# A nanobody against a Streptomyces oxidase family protein

The binder covers a surface made of one helix, the acidic loop leading into it, a proline-rich loop beyond it and a little of the next strand. This patch belongs to a pyridoxamine 5'-phosphate oxidase family protein from Streptomyces canus, of which the sequence may be a single domain.

Target: MSRATVQLPAATRAFLARPHTAAFTTLRPDGTPHVTPVRFTFDAATGLVRVTTRAGTRKARNVLAGGPAARTALCQADGFRWVTLEGRAAVTDDPVRLAEAVRRYTDRYRAQPPAPLDLVVIEIAVDRVLSLNLR

Starting nanobody: EVQLQESGGGLVQAGGSLRLSCAASGSLSGFFIMGWYRQAPGKQREVVAVINDGGRISYVDSVKGRFTISRDNAKNTVYLQMNSLKPEDTAVYYCNVLLRLRTIIEEWGKGTLVTVSS

The two are predicted to dock like this:
């Protein structure tokens, strides 16, 4: 298995390249959904989605509570066009991974992210992509 | 605004040592994460070693046990001690800092070349 298995069609990559928020879905411990808009980055070469947030937020706590099996979904929609990225997620405060997340955020949004003391990154290893109307 | 200047690069034979220094023109007291990256010709810039404001250090696997990051707050300087150097360590080494203000502000140095000959 190579990184080529996560290659996205050109239209999908073009849509995701536009800076936009996305609806981010996590599951609470009782299985109910939590959905909020987030800024995110997607690295097509590794298939990794990154969401910076505070450690104490519901979305971060939901991912931690789900453990290694925590599945998440992130949907960027613009009118009738949308892409959903699904995968297993984990939370980290490792300084190397935080620094990379901040740099990628800044590149995509042309703005630095907020700097809370409890900053973490949610990393999503994308294994399923859904889309519609990208052409 | 903080400006970063690296020094201490140069030519060294394999097995040798170098110490890189990164001097900041302003205060690093508000830093969030700082450290060293490197870029070999034709390759992407990669992390070497970083330290956060709580003292937590992370190294890329290929330098663990050989490189040590440290800092001197009084001198606004971060160091990279590089021991047991290998030809694959040849790269331009860049200092980097993320500062915690209202947002996170990133600053880079201009880089210092390290060449390791066999």
């Amino acid at each position: 298995m190579s990184r080529a298995t996560v290659q996205l069609p050109a239209a999908t990559r073009a849509f995701l390249a536009r800076p936009h928020t996305a609806a981010f879905t996590t599951l609470r411990p009782d299985g109910t959904p939590h959905v909020t808009p987030v800024r995110f980055t997607f690295d097509a070469a590794t298939g990794l989605v990154r969401v910076t947030t505070r450690a104490g937020t519901r979305k971060a706590r939901n991912v931690l509570a789900g453990g290694p099996a925590a599945r998440t979904a992130l949907c960027q929609a613009d009118g009738f066009r949308w892409v959903t990225l699904e995968g297993r997620a984990a939370v980290t405060d490792d300084p190397v991974r935080l620094a990379e997340a901040v740099r990628r955020y800044t590149d995509r949004y042309r703005a630095q992210p907020p700097a809370p003391l409890d900053l973490v990154v949610i990393e999503i290893a994308v294994d399923r992509v859904l889309s519609l109307n990208l052409r | 605004e903080v400006q970063l200047q690296e020094s201490g690069g140069g030519l060294v034979q394999a097995g040798g040592s170098l110490r890189l220094s990164c001097a900041a023109s302003g205060s690093l007291s508000g830093f969030f994460i700082m450290g060293w990256y490197r870029q070999a010709p034709g390759k992407q810039r990669e992390v070497v070693a970083v330290i956060n404001d709580g003292g937590r250090i992370s190294y890329v696997d290929s330098v663990k046990g050989r490189f040590t990051i440290s800092r001197d707050n009084a001198k606004n300087t971060v160091y990279l001690q590089m021991n047991s150097l290998k030809p694959e360590d040849t790269a331009v080494y860049y200092c980097n800092v993320l500062l915690r203000l209202r947002t996170i502000i990133e600053e880079w140095g201009k880089g210092t070349l390290v060449t390791v000959s066999s």

Every structure and binding verdict here comes from prediction, with nothing measured. Residues are numbered sequentially along each chain, without an antibody numbering scheme. All mutations are in the binder, and each mutant is built from and compared with the working design, the best so far.

## CDR1 and CDR3, facing the helix and loop

Q: What do I33V in CDR1 and R100Q in CDR3 do together?

A: The mutant is predicted to bind worse, so the starting design stays. Binder Ile33 rests on target Pro95 and Ala99, while binder Arg100 lies along target Ala115 and Leu117 and hydrogen bonds to the Ala115 backbone. The mutant cannot be placed reliably. Shorter side chains may fall short of these partners, but neither mutation can be singled out.

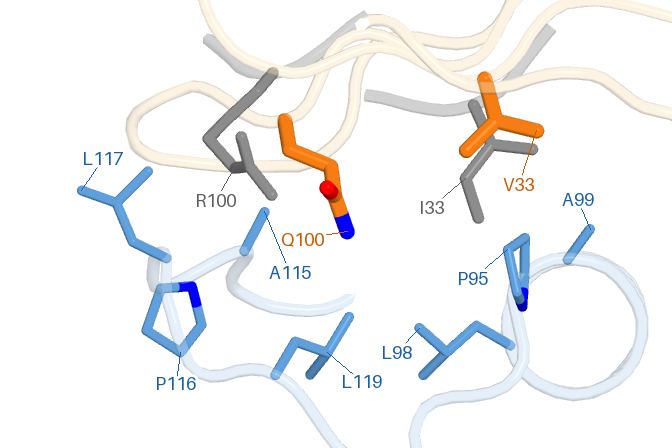
R100Q and I33V near target Pro95, Ala99, Ala115 and Leu117, with old side chains gray, new ones orange and target residues blue. These views use one predicted model apiece and draw its polar contacts as dashes; the discussion ignores those that don't recur across predictions.

Q: How does E106Q, late in CDR3, affect binding?

A: Computed binding goes down, and the mutation is set aside. Binder Glu106 forms a salt bridge with target Arg103, which a neutral amide cannot reproduce. That charge pair may help this particular design, although the mutant's position is too uncertain to show what glutamine does instead.

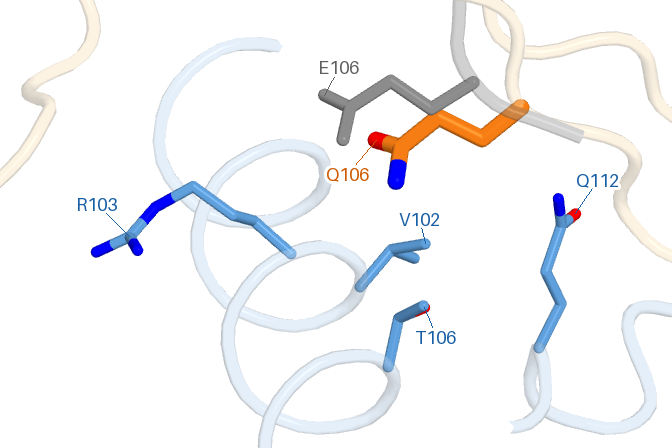
E106Q with target Val102, Arg103, Thr106 and Gln112.

Q: What follows from L98M, at the base of CDR3?

A: Predicted affinity increases, and this becomes the working design. Binder Leu98 touches target Ala99; methionine keeps that contact and extends to target Val102 and Arg103. Its longer, flexible side chain probably follows the helix surface better than branched leucine does here.

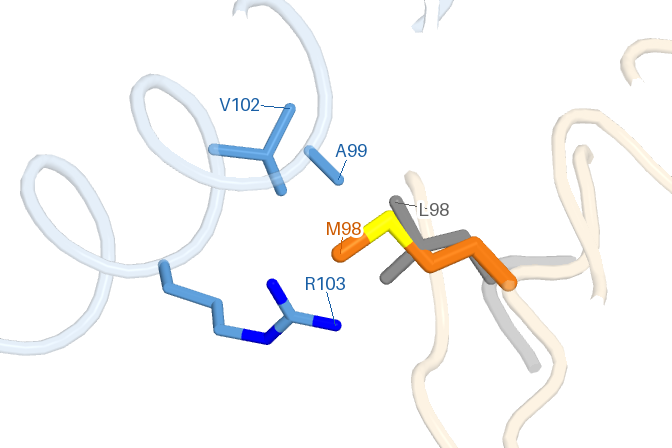
L98M beside target Ala99, Val102 and Arg103.

Q: And T103M, further along CDR3?

A: It is predicted to impair binding severely and is discarded. Binder Thr103 sits against target Gln112 and Pro113, and with methionine no dependable complex emerges. Threonine is short, polar and branched near the backbone, which may suit this loop or help CDR3 hold its shape.

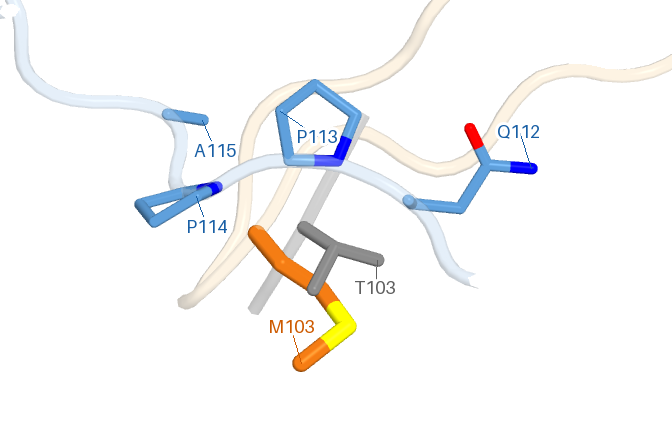
T103M by the target loop from Gln112 to Ala115.

Q: How does the CDR1 mutation F32M compare?

A: Predicted affinity is about unchanged, and the working design keeps phenylalanine. Either side chain leans on target Leu119, suggesting that this greasy contact does not require an aromatic ring.

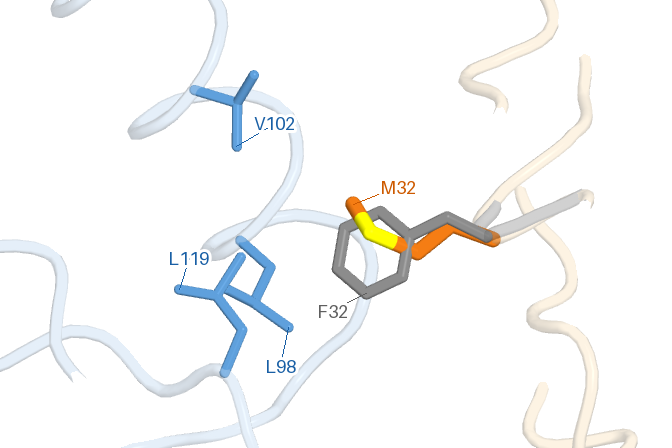
F32M near target Leu98, Val102 and Leu119.

Q: What happens when CDR3 takes T103L and E106L?

A: Computed binding falls sharply, so neither is kept. The pair replaces the threonine facing target Gln112 and Pro113 and the glutamate that lies against target Arg103 and pairs with its charge. Leucine can supply neither a side-chain hydrogen bond nor a salt bridge, a possible reason why no credible pose results.

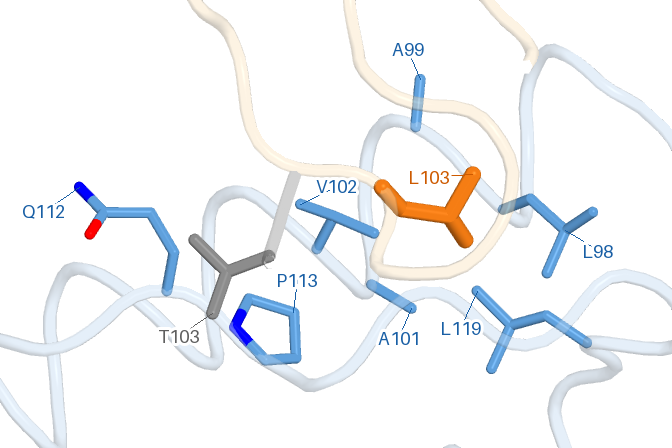
T103L, with the mutant laid onto the earlier design's pose, near target Val102, Gln112 and Pro113.

Q: What about S29A in CDR1 combined with E106Q?

A: This mutant is predicted to bind far better and becomes the working design. Binder position 29 has no lasting target contact as serine or alanine. Binder Gln106 gives up the salt bridge to target Arg103 and hydrogen bonds to target Gln112.

The interface also rearranges. Binder Arg45 gains a backbone hydrogen bond to target Arg103, binder Ser58 bonds to the backbone of target Val96, and binder Arg102 pairs backbone to backbone with target Ala115. Binder Ile33 leaves target Ala99, binder Tyr37 loses its hydrogen bond to target Arg103, and binder Arg56 stops packing against target Asp94.

E106Q alone lowered predicted affinity in the starting design, so its effect seems to depend on context, here Met98 and Ala29. This mutant cannot apportion the credit.

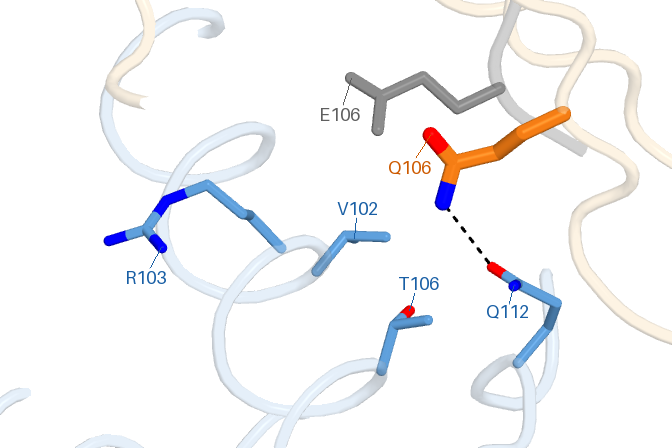
E106Q among target Val102, Arg103, Thr106 and Gln112.

## CDR2 and CDR3, at opposite ends of the patch

Q: How do Y59N in CDR2 and R102N in CDR3 fare?

A: Predicted affinity decreases steeply, and both are dropped. Binder position 59 only grazes target Val96, before and after. Binder Asn102 loses the backbone hydrogen bond that arginine made with target Ala115. Binder Thr103 and Ile104 lose their packing and backbone bond, respectively, with target Pro113, and binder Ser58 loses its bond to target Val96. Asparagine has the same backbone groups as arginine, so a shift in loop shape or docking is a plausible cause.

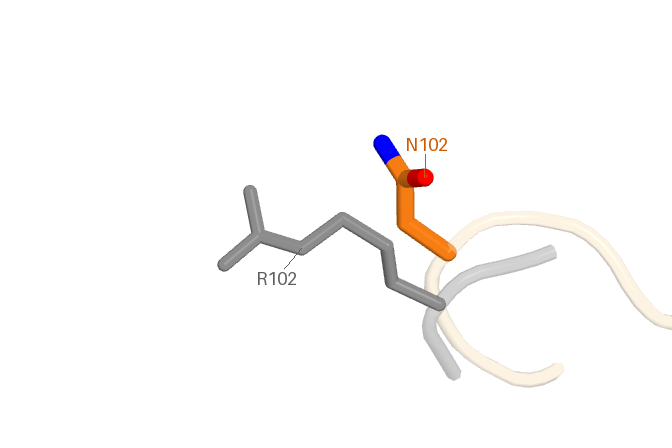
R102N, with no target residue close enough to be drawn.

Q: What is the effect of S58E and Y59I in CDR2, with R100Y in CDR3?

A: They are predicted to impair binding heavily and are not retained. Binder Ser58 nestles against target Val96 and bonds to its backbone, binder Tyr59 brushes the same valine, and binder Arg100 covers target Ala115 and Leu117. The mutant has no trustworthy pose. Glutamate cannot donate serine's hydrogen bond and brings negative charge toward target Asp94, though the other mutations may matter as much.

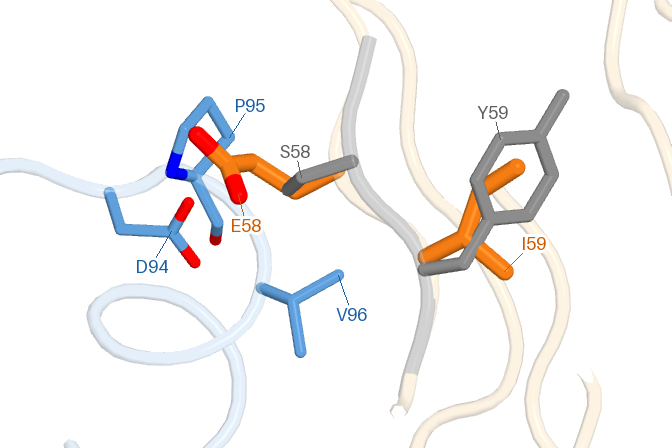
S58E and Y59I, with the mutant laid onto the earlier design's pose, by target Asp94, Pro95 and Val96.

Q: What comes of R56W and S58G in CDR2, plus I104L in CDR3?

A: The mutant is predicted to bind much worse, leaving the working design as it is. Tryptophan cannot make binder Arg56's salt bridges to target Asp93 and Asp94, and glycine lacks the Ser58 hydroxyl. Leucine reshapes binder Ile104, which fits among target Val102, Pro113 and Ala115 and shares a backbone hydrogen bond with Pro113. With both ends of the interface altered and the docking unresolved, no single cause stands out.

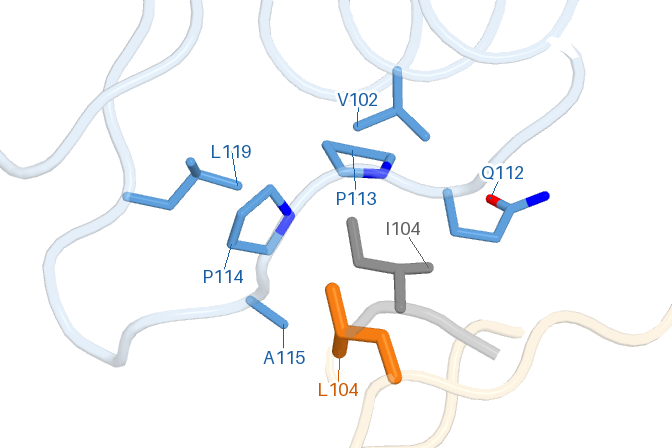
I104L, with the mutant laid onto the earlier design's pose, among target Val102, Pro113 and Ala115.

## The middle of CDR3, with CDR1

Q: How do the adjacent CDR3 mutations R100V and L101I turn out?

A: Computed binding goes down a long way, and neither is adopted. Binder Arg100 stretches over target Ala115 and Leu117, whereas binder Leu101 hardly meets Ala115. The mutant settles into no convincing pose. Valine may lack the reach of arginine's hydrocarbon stem, or neighbouring beta-branched residues may distort the loop.

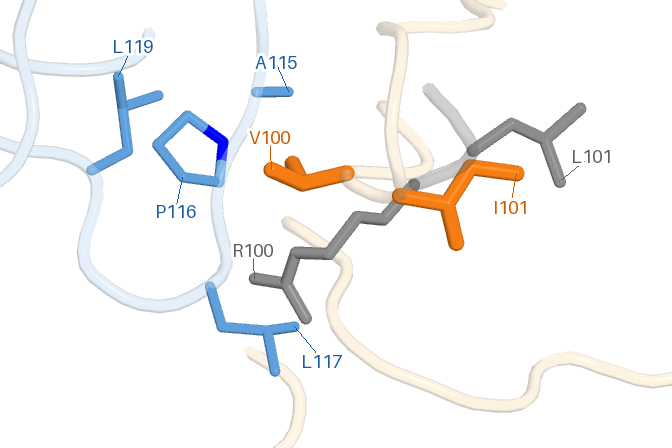
R100V and L101I near target Ala115, Pro116 and Leu117.

Q: What do F31Y and I33L in CDR1 do alongside L101R in CDR3?

A: They are predicted to improve binding, and all three enter the working design. Binder Leu33 keeps isoleucine's contact with target Pro95 and adds target Leu98. Binder position 31 still has no consistent target partner, and binder Arg101, like leucine, only skims target Ala115. Elsewhere, binder Thr103 gains target Pro114 and binder Met98 loses target Ala99. The added hydrophobic packing at 33 is an attractive explanation, but it is not tested alone.

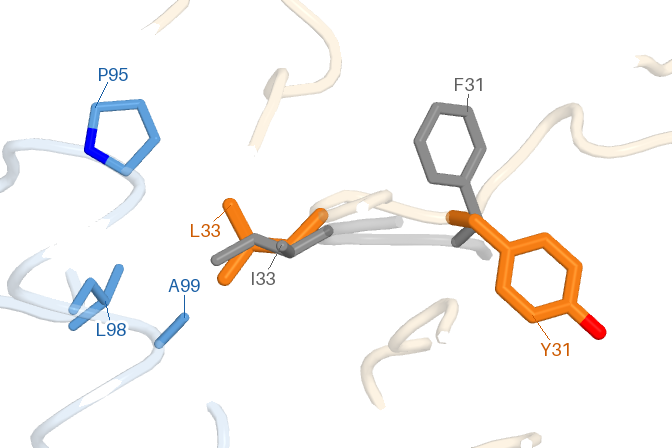
I33L and F31Y near target Pro95, Leu98 and Ala99.

Q: What happens with L33I and T103Y?

A: Predicted affinity decreases, so the working design stands. Binder Ile33 retains target Pro95 but loses target Leu98. Binder Tyr103 lies on target Pro113 and Pro114 but gives up threonine's contact with target Gln112. Binder Met98 regains target Ala99, apparently without making up the difference. Either mutation could be responsible.

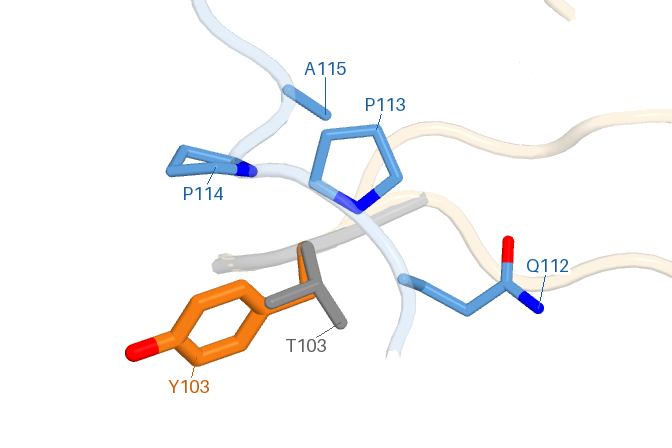
T103Y beside target Gln112, Pro113 and Pro114.

## CDR2 and the flanks of CDR3

Q: How does R56F in CDR2 combine with T103I in CDR3?

A: The pair is predicted to bind worse and is left behind. Binder Phe56 forfeits the salt bridges to target Asp93 and Asp94 and scarcely reaches target Pro95, on which arginine rested. Binder Ile103 keeps target Gln112 and Pro113 but loses Pro114. An uncharged ring seems a poor match for the acidic loop, though both mutations shed contacts.

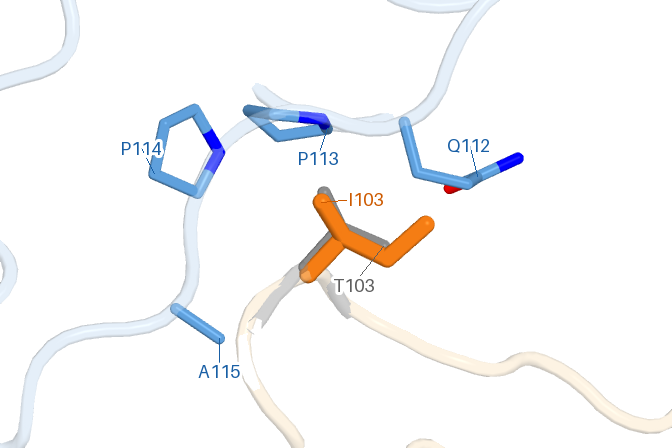
T103I by target Gln112, Pro113 and Pro114.

Q: What is the result of Y59W together with M98L?

A: Computed binding goes down, and the working design keeps Tyr59 and Met98. Binder position 59 remains on the fringe of target Val96, and either residue at binder position 98 touches target Val102. Binder Tyr37 even gains packing with target Arg103, and binder Gln106 a hydrogen bond to target Thr106. The contacts do not explain the decline, although it agrees with the earlier preference for methionine.

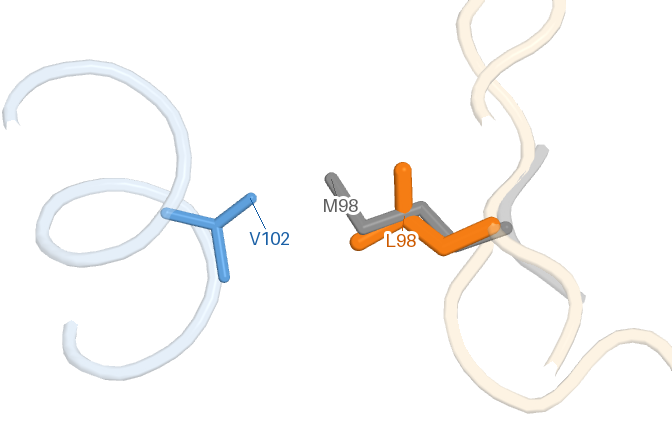
M98L next to target Val102.

Q: What does Q106E do on its own?

A: Predicted affinity drops greatly, so glutamine stays. Binder Gln106 lies against target Gln112 and hydrogen bonds to it. Glutamate instead touches target Thr106 and sits near the like charge of target Asp107, without recovering its old salt bridge.

Binder Arg56 loses its salt bridge to target Asp94, binder Arg102 its backbone bond to target Ala115, and binder Thr103 its contact with target Pro113. New packing of binder Phe32 on target Ala115, and of binder Leu33 and Val50 on target Ala99, does not compensate. This mutant isolates the value of glutamine in this background, probably because it hydrogen bonds without charge repulsion.

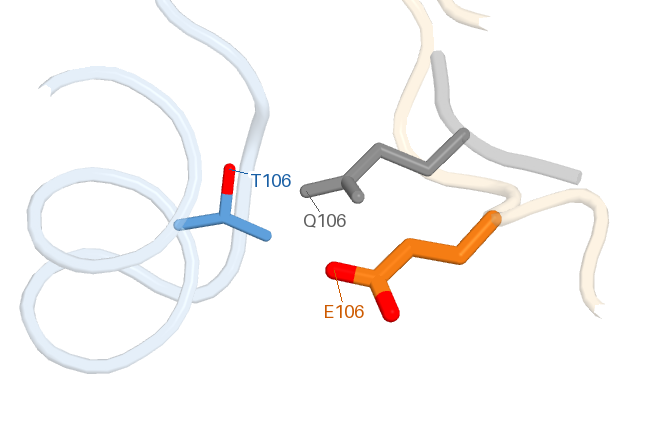
Q106E near target Thr106, with the old binder laid onto the new pose.

Q: How do S58Y in CDR2 and R100K and I104W in CDR3 fare?

A: The mutant is predicted to bind far worse and is discarded. In the working design, binder Ser58 hydrogen bonds to target Asp94 and the Val96 backbone. Binder Arg100 covers target Ala115 and Leu117 and bonds to the Pro116 backbone, while binder Ile104 sits among target Val102, Pro113 and Ala115. Large rings may crowd these sites, and lysine keeps the charge without arginine's hydrogen-bonding geometry. With no reliable pose, these remain guesses.

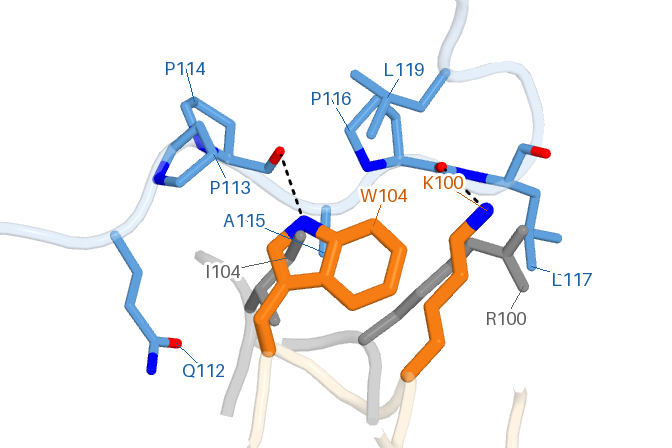
I104W and R100K along the target stretch from Gln112 to Leu119.

## The whole interface

The best design is the working design formed by F31Y, I33L and L101R, which also carries L98M, S29A and E106Q. Its interface is confidently modelled, and it is predicted to bind far better than the starting nanobody.

Final nanobody: EVQLQESGGGLVQAGGSLRLSCAASGSLAGYFLMGWYRQAPGKQREVVAVINDGGRISYVDSVKGRFTISRDNAKNTVYLQMNSLKPEDTAVYYCNVMLRRRTIIQEWGKGTLVTVSS

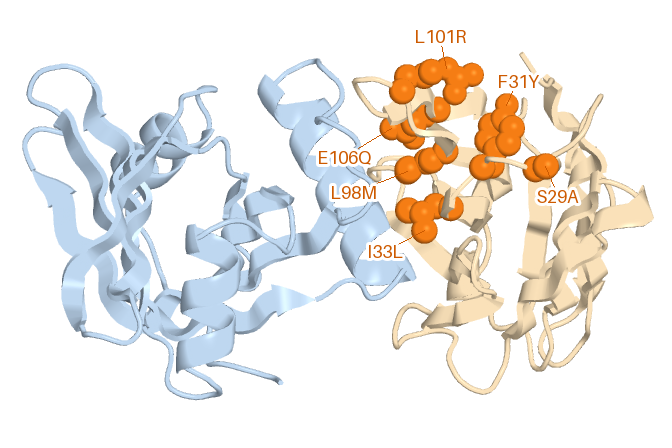
The whole final complex, with the target pale blue, the binder pale orange and side chains that differ from the start as orange spheres.

Along the target's helix, the predictions favor hydrophobic cover: binder Leu33 on Pro95 and Leu98, binder Val47 and Val50 around Val96, and binder Met98 on Val102. At the acidic loop they favor a positive charge and a small hydrogen-bond donor, supplied by binder Arg56 and Ser58.

Along the proline-rich loop, they favor a CDR3 that pairs backbone to backbone through binder Arg102 and Ile104, with a long arginine at 100, a compact threonine at 103 and a neutral glutamine at 106 facing target Gln112. Binder position 32 accepts phenylalanine or methionine.

The clearest mutations to avoid are methionine at binder position 103 and, in the final background, glutamate at 106. Every mutant that replaces binder Arg56, Ser58, Tyr59, Arg100, Arg102 or Ile104 is also predicted to bind worse, but those mutations always come in combinations, so the case for each residue is less certain.